# Fitting a nanobody to a muconolactone isomerase domain-containing protein

How can a binder cover a surface where carboxylates, which are costly to strip of water, lie beside nonpolar side chains and exposed backbone? This is the problem posed by a largely helical site on the target, an archaeal muconolactone isomerase domain-containing protein. All structures and binding effects here are computed, not measured.

Target sequence: MDFLVLMKLSEEGVGETVEENRNILEKLIIPSIEELEKMEKKNMVRGGFFEGQRSAAFIFSVSSGEELDDILAALPISAVFGMESIPIESIGDALERDRKALESLRKA

Starting nanobody: QVQLQESGGGLVQPGGSLRLSCAASGYDFVSFSMNWVRQAPGEGREWVSGISRRGSATYYADSVKGRFTIARDNVKNTLYLLMDSLKSDDTAVYYCARGYFNKDGTAYLAYWGQGTQVTVSS

Residues are numbered sequentially along each chain, not by an antibody scheme. Each variant is compared with the parent, the best design up to that point.

## 1. A57R

Does A57R, in CDR2, make the binder stick better to the target?

Prediction: Yes, modelled binding improves, and this variant becomes the parent. The binder's Ala57 only rests against target Asp70. Arginine forms a salt bridge with that aspartate, lies against target Glu66 and hydrogen-bonds to its backbone. A long, positive side chain probably suits this acidic helix well enough to offset contacts that binder Arg54 and Ser56 lose with target Asp69.

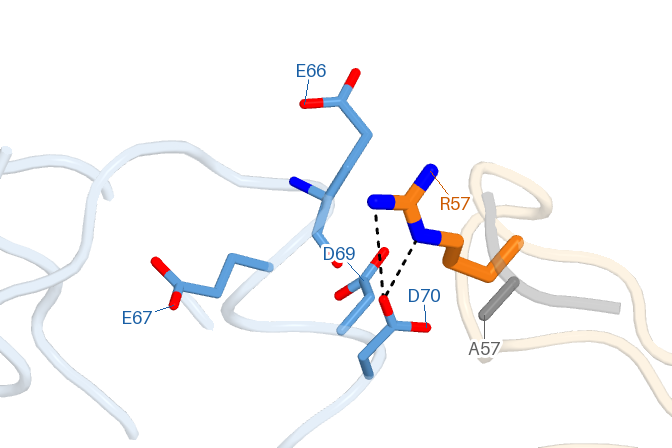
A57R is shown with the old side chain in gray, the new one in orange, and target Glu66, Glu67, Asp69 and Asp70 in blue. These views use one predicted model apiece and draw its polar contacts as dashes; the text counts only contacts that most of the models share.

## 2. R53Q

Where does R53Q, also in CDR2, stand relative to the parent?

Prediction: Far behind, so the parent stays. The binder's Arg53 makes a salt bridge with target Asp69 and hydrogen-bonds to target Ser85 and the Met83 backbone. The glutamine variant cannot be placed reliably on the target, so its contacts are unknown. Losing both charge and reach is a plausible cause.

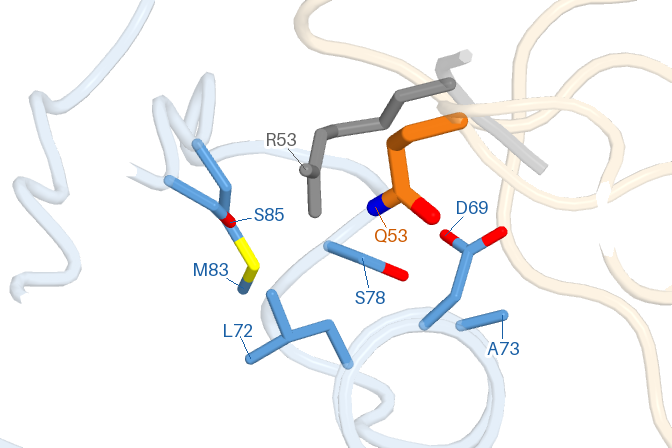
R53Q is shown with target residues including Asp69, Met83 and Ser85.

## 3. Y108V

True or false: Y108V, in CDR3, would boost affinity.

Prediction: True, computed affinity goes up, and the edit is carried forward. Valine touches target Lys27 and Leu28, as tyrosine does. Elsewhere, binder Phe32 gains contact with target Val80, and binder Arg98 adds hydrogen bonds to target Ser10 and the Ala79 backbone, although binder Leu109 leaves target Ile24. The smaller side chain may let the loops settle more comfortably.

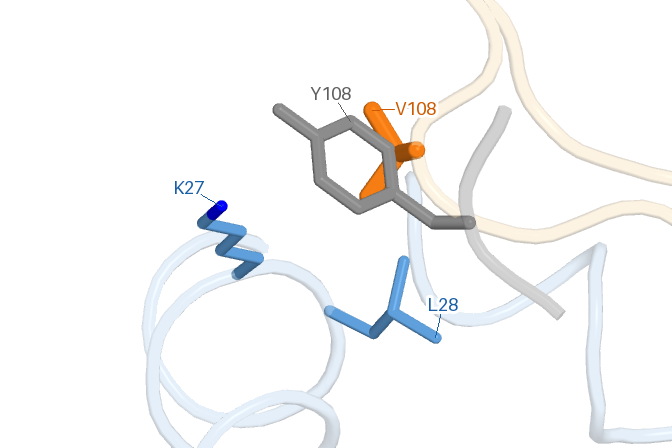
Y108V is shown beside target Lys27 and Leu28.

## 4. S33P

Does S33P, in CDR1, tighten the binder's hold?

Prediction: No, expected binding stays roughly where it was, and serine remains. Serine only grazes target Ala73, whereas proline sits against both Ala73 and Ser78. Gains seem to cancel against losses, which include the salt bridges from binder Arg54 and Arg57 to target Asp69 and Asp70, respectively.

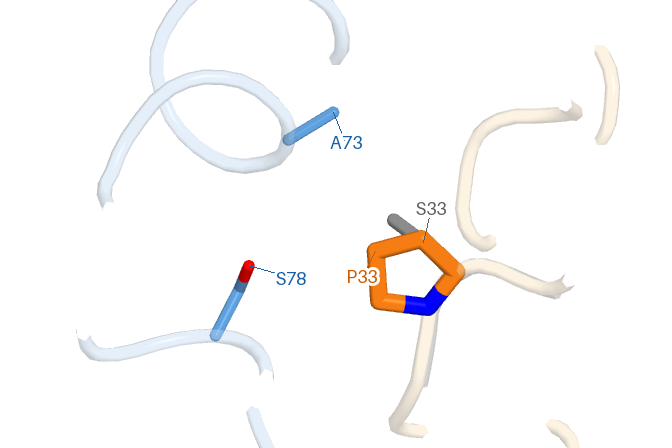
S33P is shown beside target Ala73 and Ser78.

## 5. V108F

How does V108F, in CDR3, compare with the parent?

Prediction: It falls far behind, and valine is kept. Valine lies against target Lys27 and Leu28, but the phenylalanine variant yields no trustworthy model of the complex. Both aromatic residues tried here trail valine, which suggests that bulk is unwelcome, though no contacts are available to explain so large a drop.

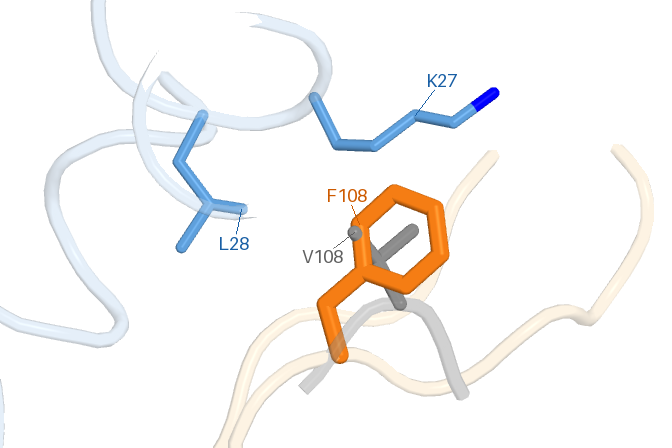
V108F is shown beside target Lys27 and Leu28.

## 6. S31D

True or false: S31D, in CDR1, would raise affinity.

Prediction: False; modelled affinity drops sharply, and the edit is set aside. Both residues touch target Gly82 and share a backbone-to-backbone hydrogen bond with target Met83. Aspartate adds packing against Met83, while binder Phe32 loses target Val80. These small shifts hardly explain the result, but a carboxylate near target Glu84 may be repelled.

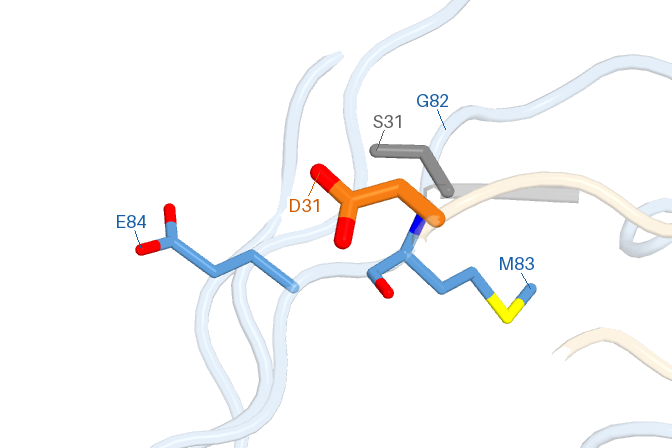
S31D is shown with target Gly82, Met83 and Glu84.

## 7. F32Y

Does F32Y, in CDR1, help the binder stick?

Prediction: No, computed binding gets worse, so phenylalanine stays. The binder's Phe32 covers target Val80, Phe81 and Gly82. Tyrosine gains a hydrogen bond to the Gly82 backbone but gives up Val80. The new bond may not repay the lost packing and the cost of taking a hydroxyl out of water.

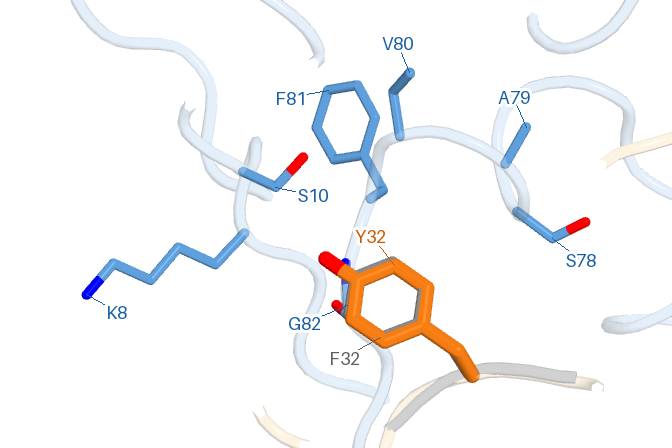
F32Y is shown with target residues including Val80, Phe81 and Gly82.

## 8. Y111F

Where does Y111F, in CDR3, rank against the parent?

Prediction: Ahead, and it becomes the new parent. The binder's Tyr111 leans on target Glu12 and hydrogen-bonds to its backbone. Phenylalanine keeps the packing without that bond. The contacts alone do not explain the gain; perhaps a fully nonpolar ring is easier to bury here.

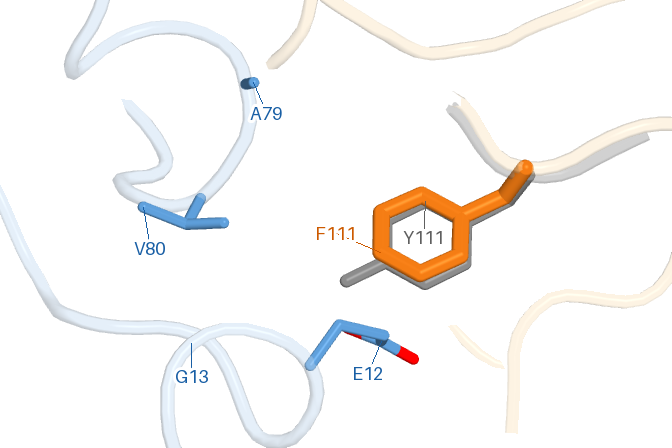
Y111F is shown with target Glu12, Gly13, Ala79 and Val80.

## 9. T106E

True or false: T106E, in CDR3, would strengthen binding.

Prediction: False; expected affinity stays level, and the parent is unchanged. Neither threonine nor glutamate makes a lasting contact with the target, so the added charge probably stays in water.

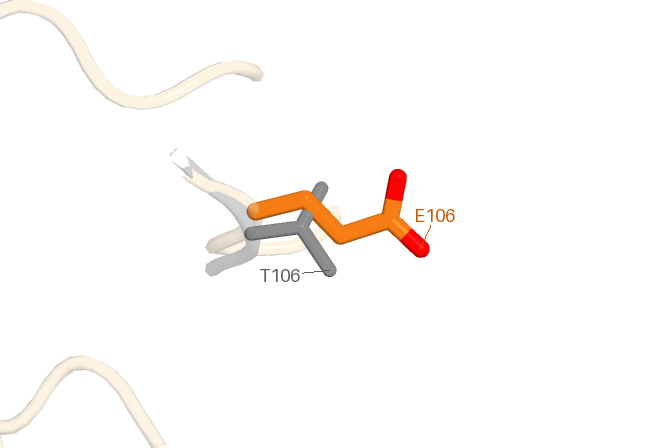
T106E is shown with no target residue near enough to draw.

## 10. S33P

Does S33P improve binding now that the parent carries Phe111?

Prediction: No, modelled binding is again about the same, and the edit is not kept. Proline replaces serine's glancing touch on target Ala73 with packing against Ala73 and Ser78. Other binder residues gain contacts with target Asp69 and Ala79, but the salt bridge from binder Arg57 to target Asp70 is lost again, possibly offsetting them.

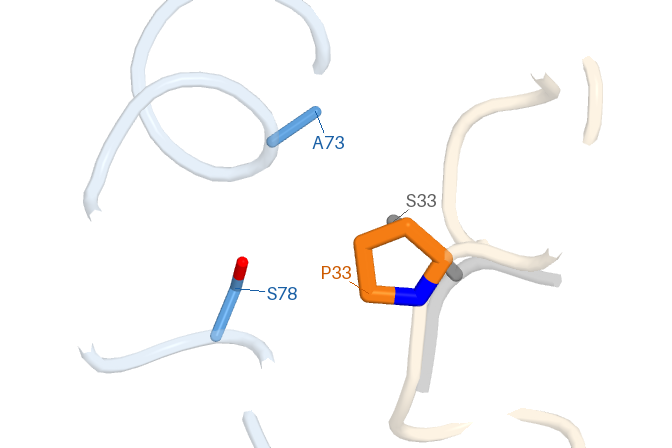
S33P is shown with target Ala73 and Ser78.

## 11. S31F

Where does S31F, in CDR1, stand relative to the parent?

Prediction: Far behind, so serine stays. Phenylalanine preserves the contact with target Gly82 and the backbone bond to Met83, and spreads over Met83 and Glu84. Meanwhile, Val2 in the binder's framework loses its backbone hydrogen bond to target Glu12. Since both aspartate and phenylalanine fare badly, a small residue may fit best against this strand.

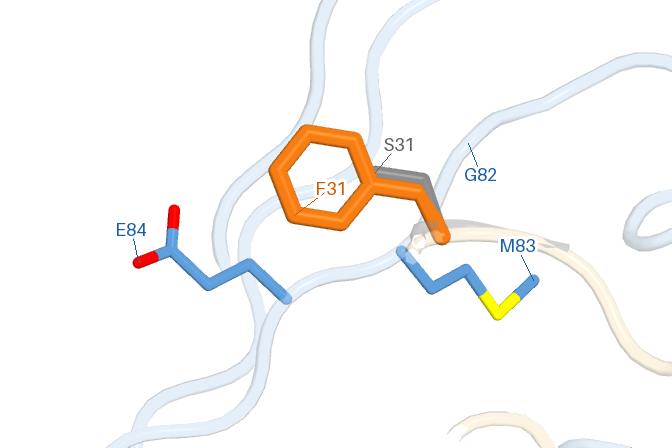
S31F is shown with target Gly82, Met83 and Glu84.

## 12. R53W

True or false: R53W, in CDR2, would boost affinity.

Prediction: False; computed affinity falls steeply, and arginine is retained. Tryptophan presses against target Asp69, Leu72 and Met83, but lacks arginine's salt bridge to Asp69 and hydrogen bonds to Met83 and Ser85. Binder Tyr100 also loses its hold on target Ala74. Together with R53Q, this suggests that neither bulk nor neutral polarity replaces the charged guanidinium group.

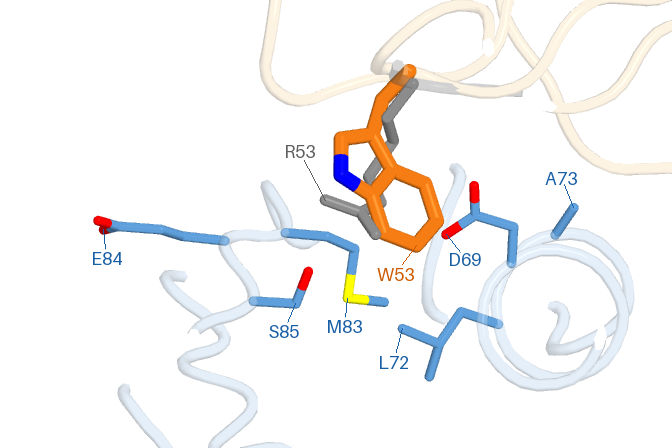
R53W is shown with target residues including Asp69, Leu72, Met83 and Ser85.

## 13. Y100G

Does Y100G, in CDR3, make the binder stick better?

Prediction: No, expected binding is much worse, and the parent stands. The binder's Tyr100 lies across target Ala74, Leu75 and Pro76 and hydrogen-bonds to the Ala74 backbone. Glycine merely brushes target Ala73, Ser78 and Ala79, and binder Val108 loses target Lys27 and Leu28. New contacts between binder Phe101 and target Ala73 apparently cannot make up for the missing ring and a probably floppier loop.

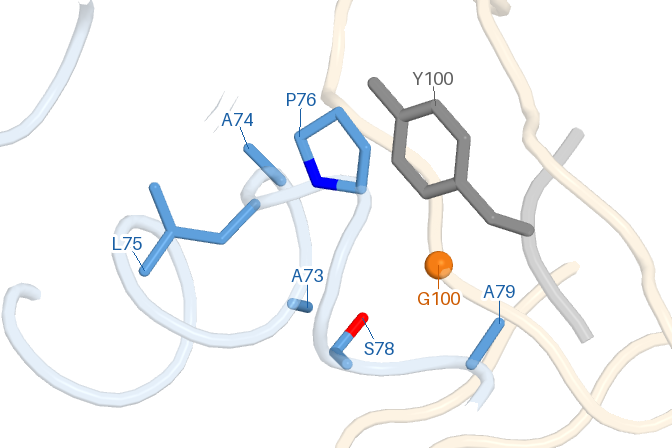
Y100G is shown with target residues including Ala73, Ala74, Leu75 and Pro76.

## 14. L109Y

How does L109Y, in CDR3, compare with the parent?

Prediction: It is about level, so leucine remains. Leucine touches only target Leu28. Tyrosine also reaches target Ile24, Ala79 and Val80 and hydrogen-bonds to Glu20. However, binder Val108 loses target Leu28, and binder Val2 loses its hydrogen bond to target Glu12. The wider footprint may simply trade one set of contacts for another.

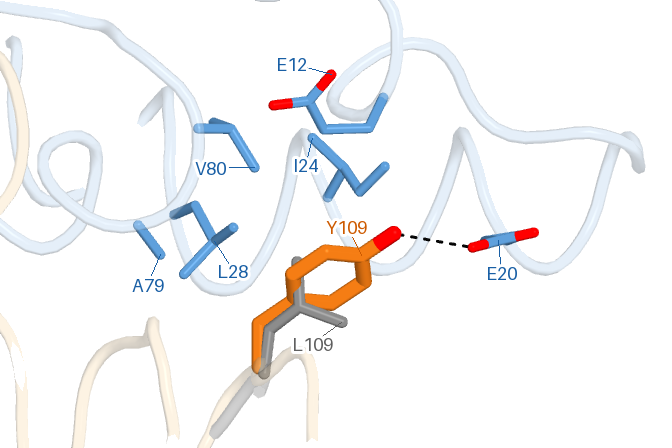
L109Y is shown with target residues including Glu20, Ile24, Leu28, Ala79 and Val80.

## 15. Y100F

True or false: Y100F, in CDR3, would raise affinity.

Prediction: False; modelled affinity holds roughly steady, and tyrosine is kept. Phenylalanine gives up the hydrogen bond to the backbone of target Ala74 but still covers Ala74, Leu75 and Pro76. Set beside Y100G, this implies that the ring matters much more than its hydroxyl.

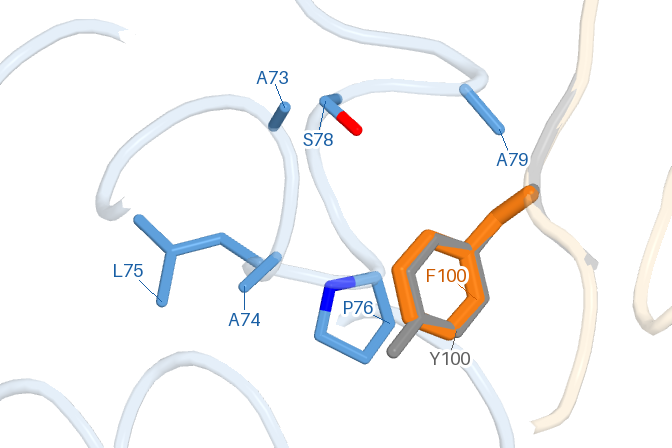
Y100F is shown with target residues including Ala74, Leu75 and Pro76.

## 16. F111H

Does F111H, in CDR3, tighten the binder's hold?

Prediction: No, computed binding is far weaker, and phenylalanine stays. Histidine still meets target Glu12, but binder Phe32 loses target Val80, and binder Arg98 loses its hydrogen bond to the backbone of target Ala79. A smaller, more polar ring may support these contacts poorly, consistent with phenylalanine also outranking tyrosine.

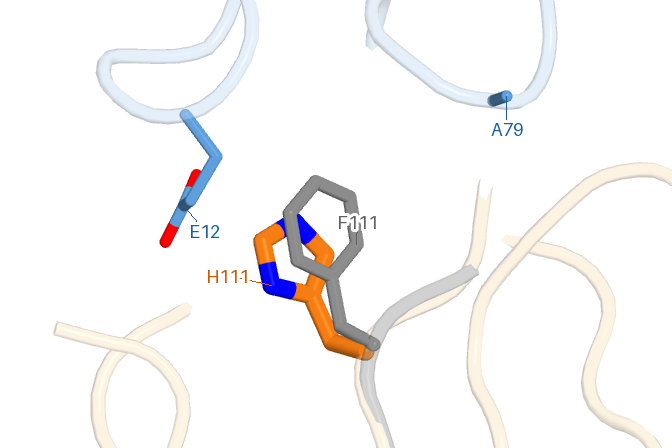
F111H is shown beside target Glu12 and Ala79.

## What this target wants from a binder

The best design overall is A57R/Y108V/Y111F. It is predicted to bind far better than the starting nanobody, and its interface is modelled with confidence.

Final sequence: QVQLQESGGGLVQPGGSLRLSCAASGYDFVSFSMNWVRQAPGEGREWVSGISRRGSRTYYADSVKGRFTIARDNVKNTLYLLMDSLKSDDTAVYYCARGYFNKDGTAVLAFWGQGTQVTVSS

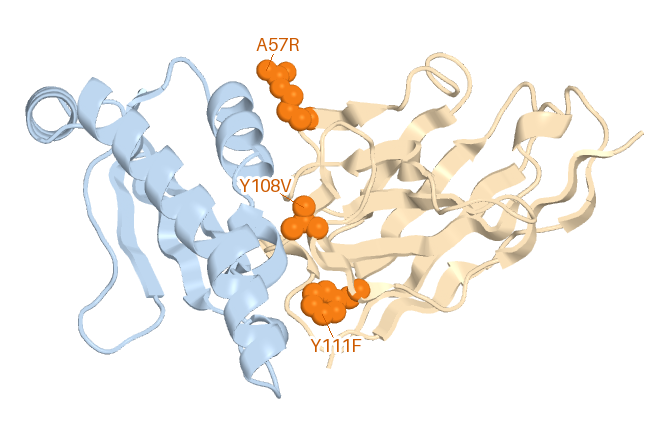
The final complex is shown with the target in pale blue, the binder in pale orange, and side chains that differ from the start as orange spheres.

The predictions favor positive charge in the binder's CDR2, facing the target's acidic helix. Binder Arg53 links target Asp69 to the strand bearing Met83 and Ser85, while binder Arg57 pairs with target Asp70.

They also favor aromatic rings at particular places: binder Phe32 over target Val80 to Gly82, tyrosine or phenylalanine at binder position 100 over target Ala74 to Pro76, and binder Phe111 against target Glu12. Compact side chains are preferred at binder Ser31, whose backbone pairs with target Met83, and at binder Val108, beside target Lys27 and Leu28.

On the binder, the predictions argue against replacing Arg53, removing the ring at 100, enlarging 31 or 108, or making the rings at 32 and 111 more polar. Extra contacts alone, as at 33 and 109, bring no expected gain in binding when others are lost in exchange.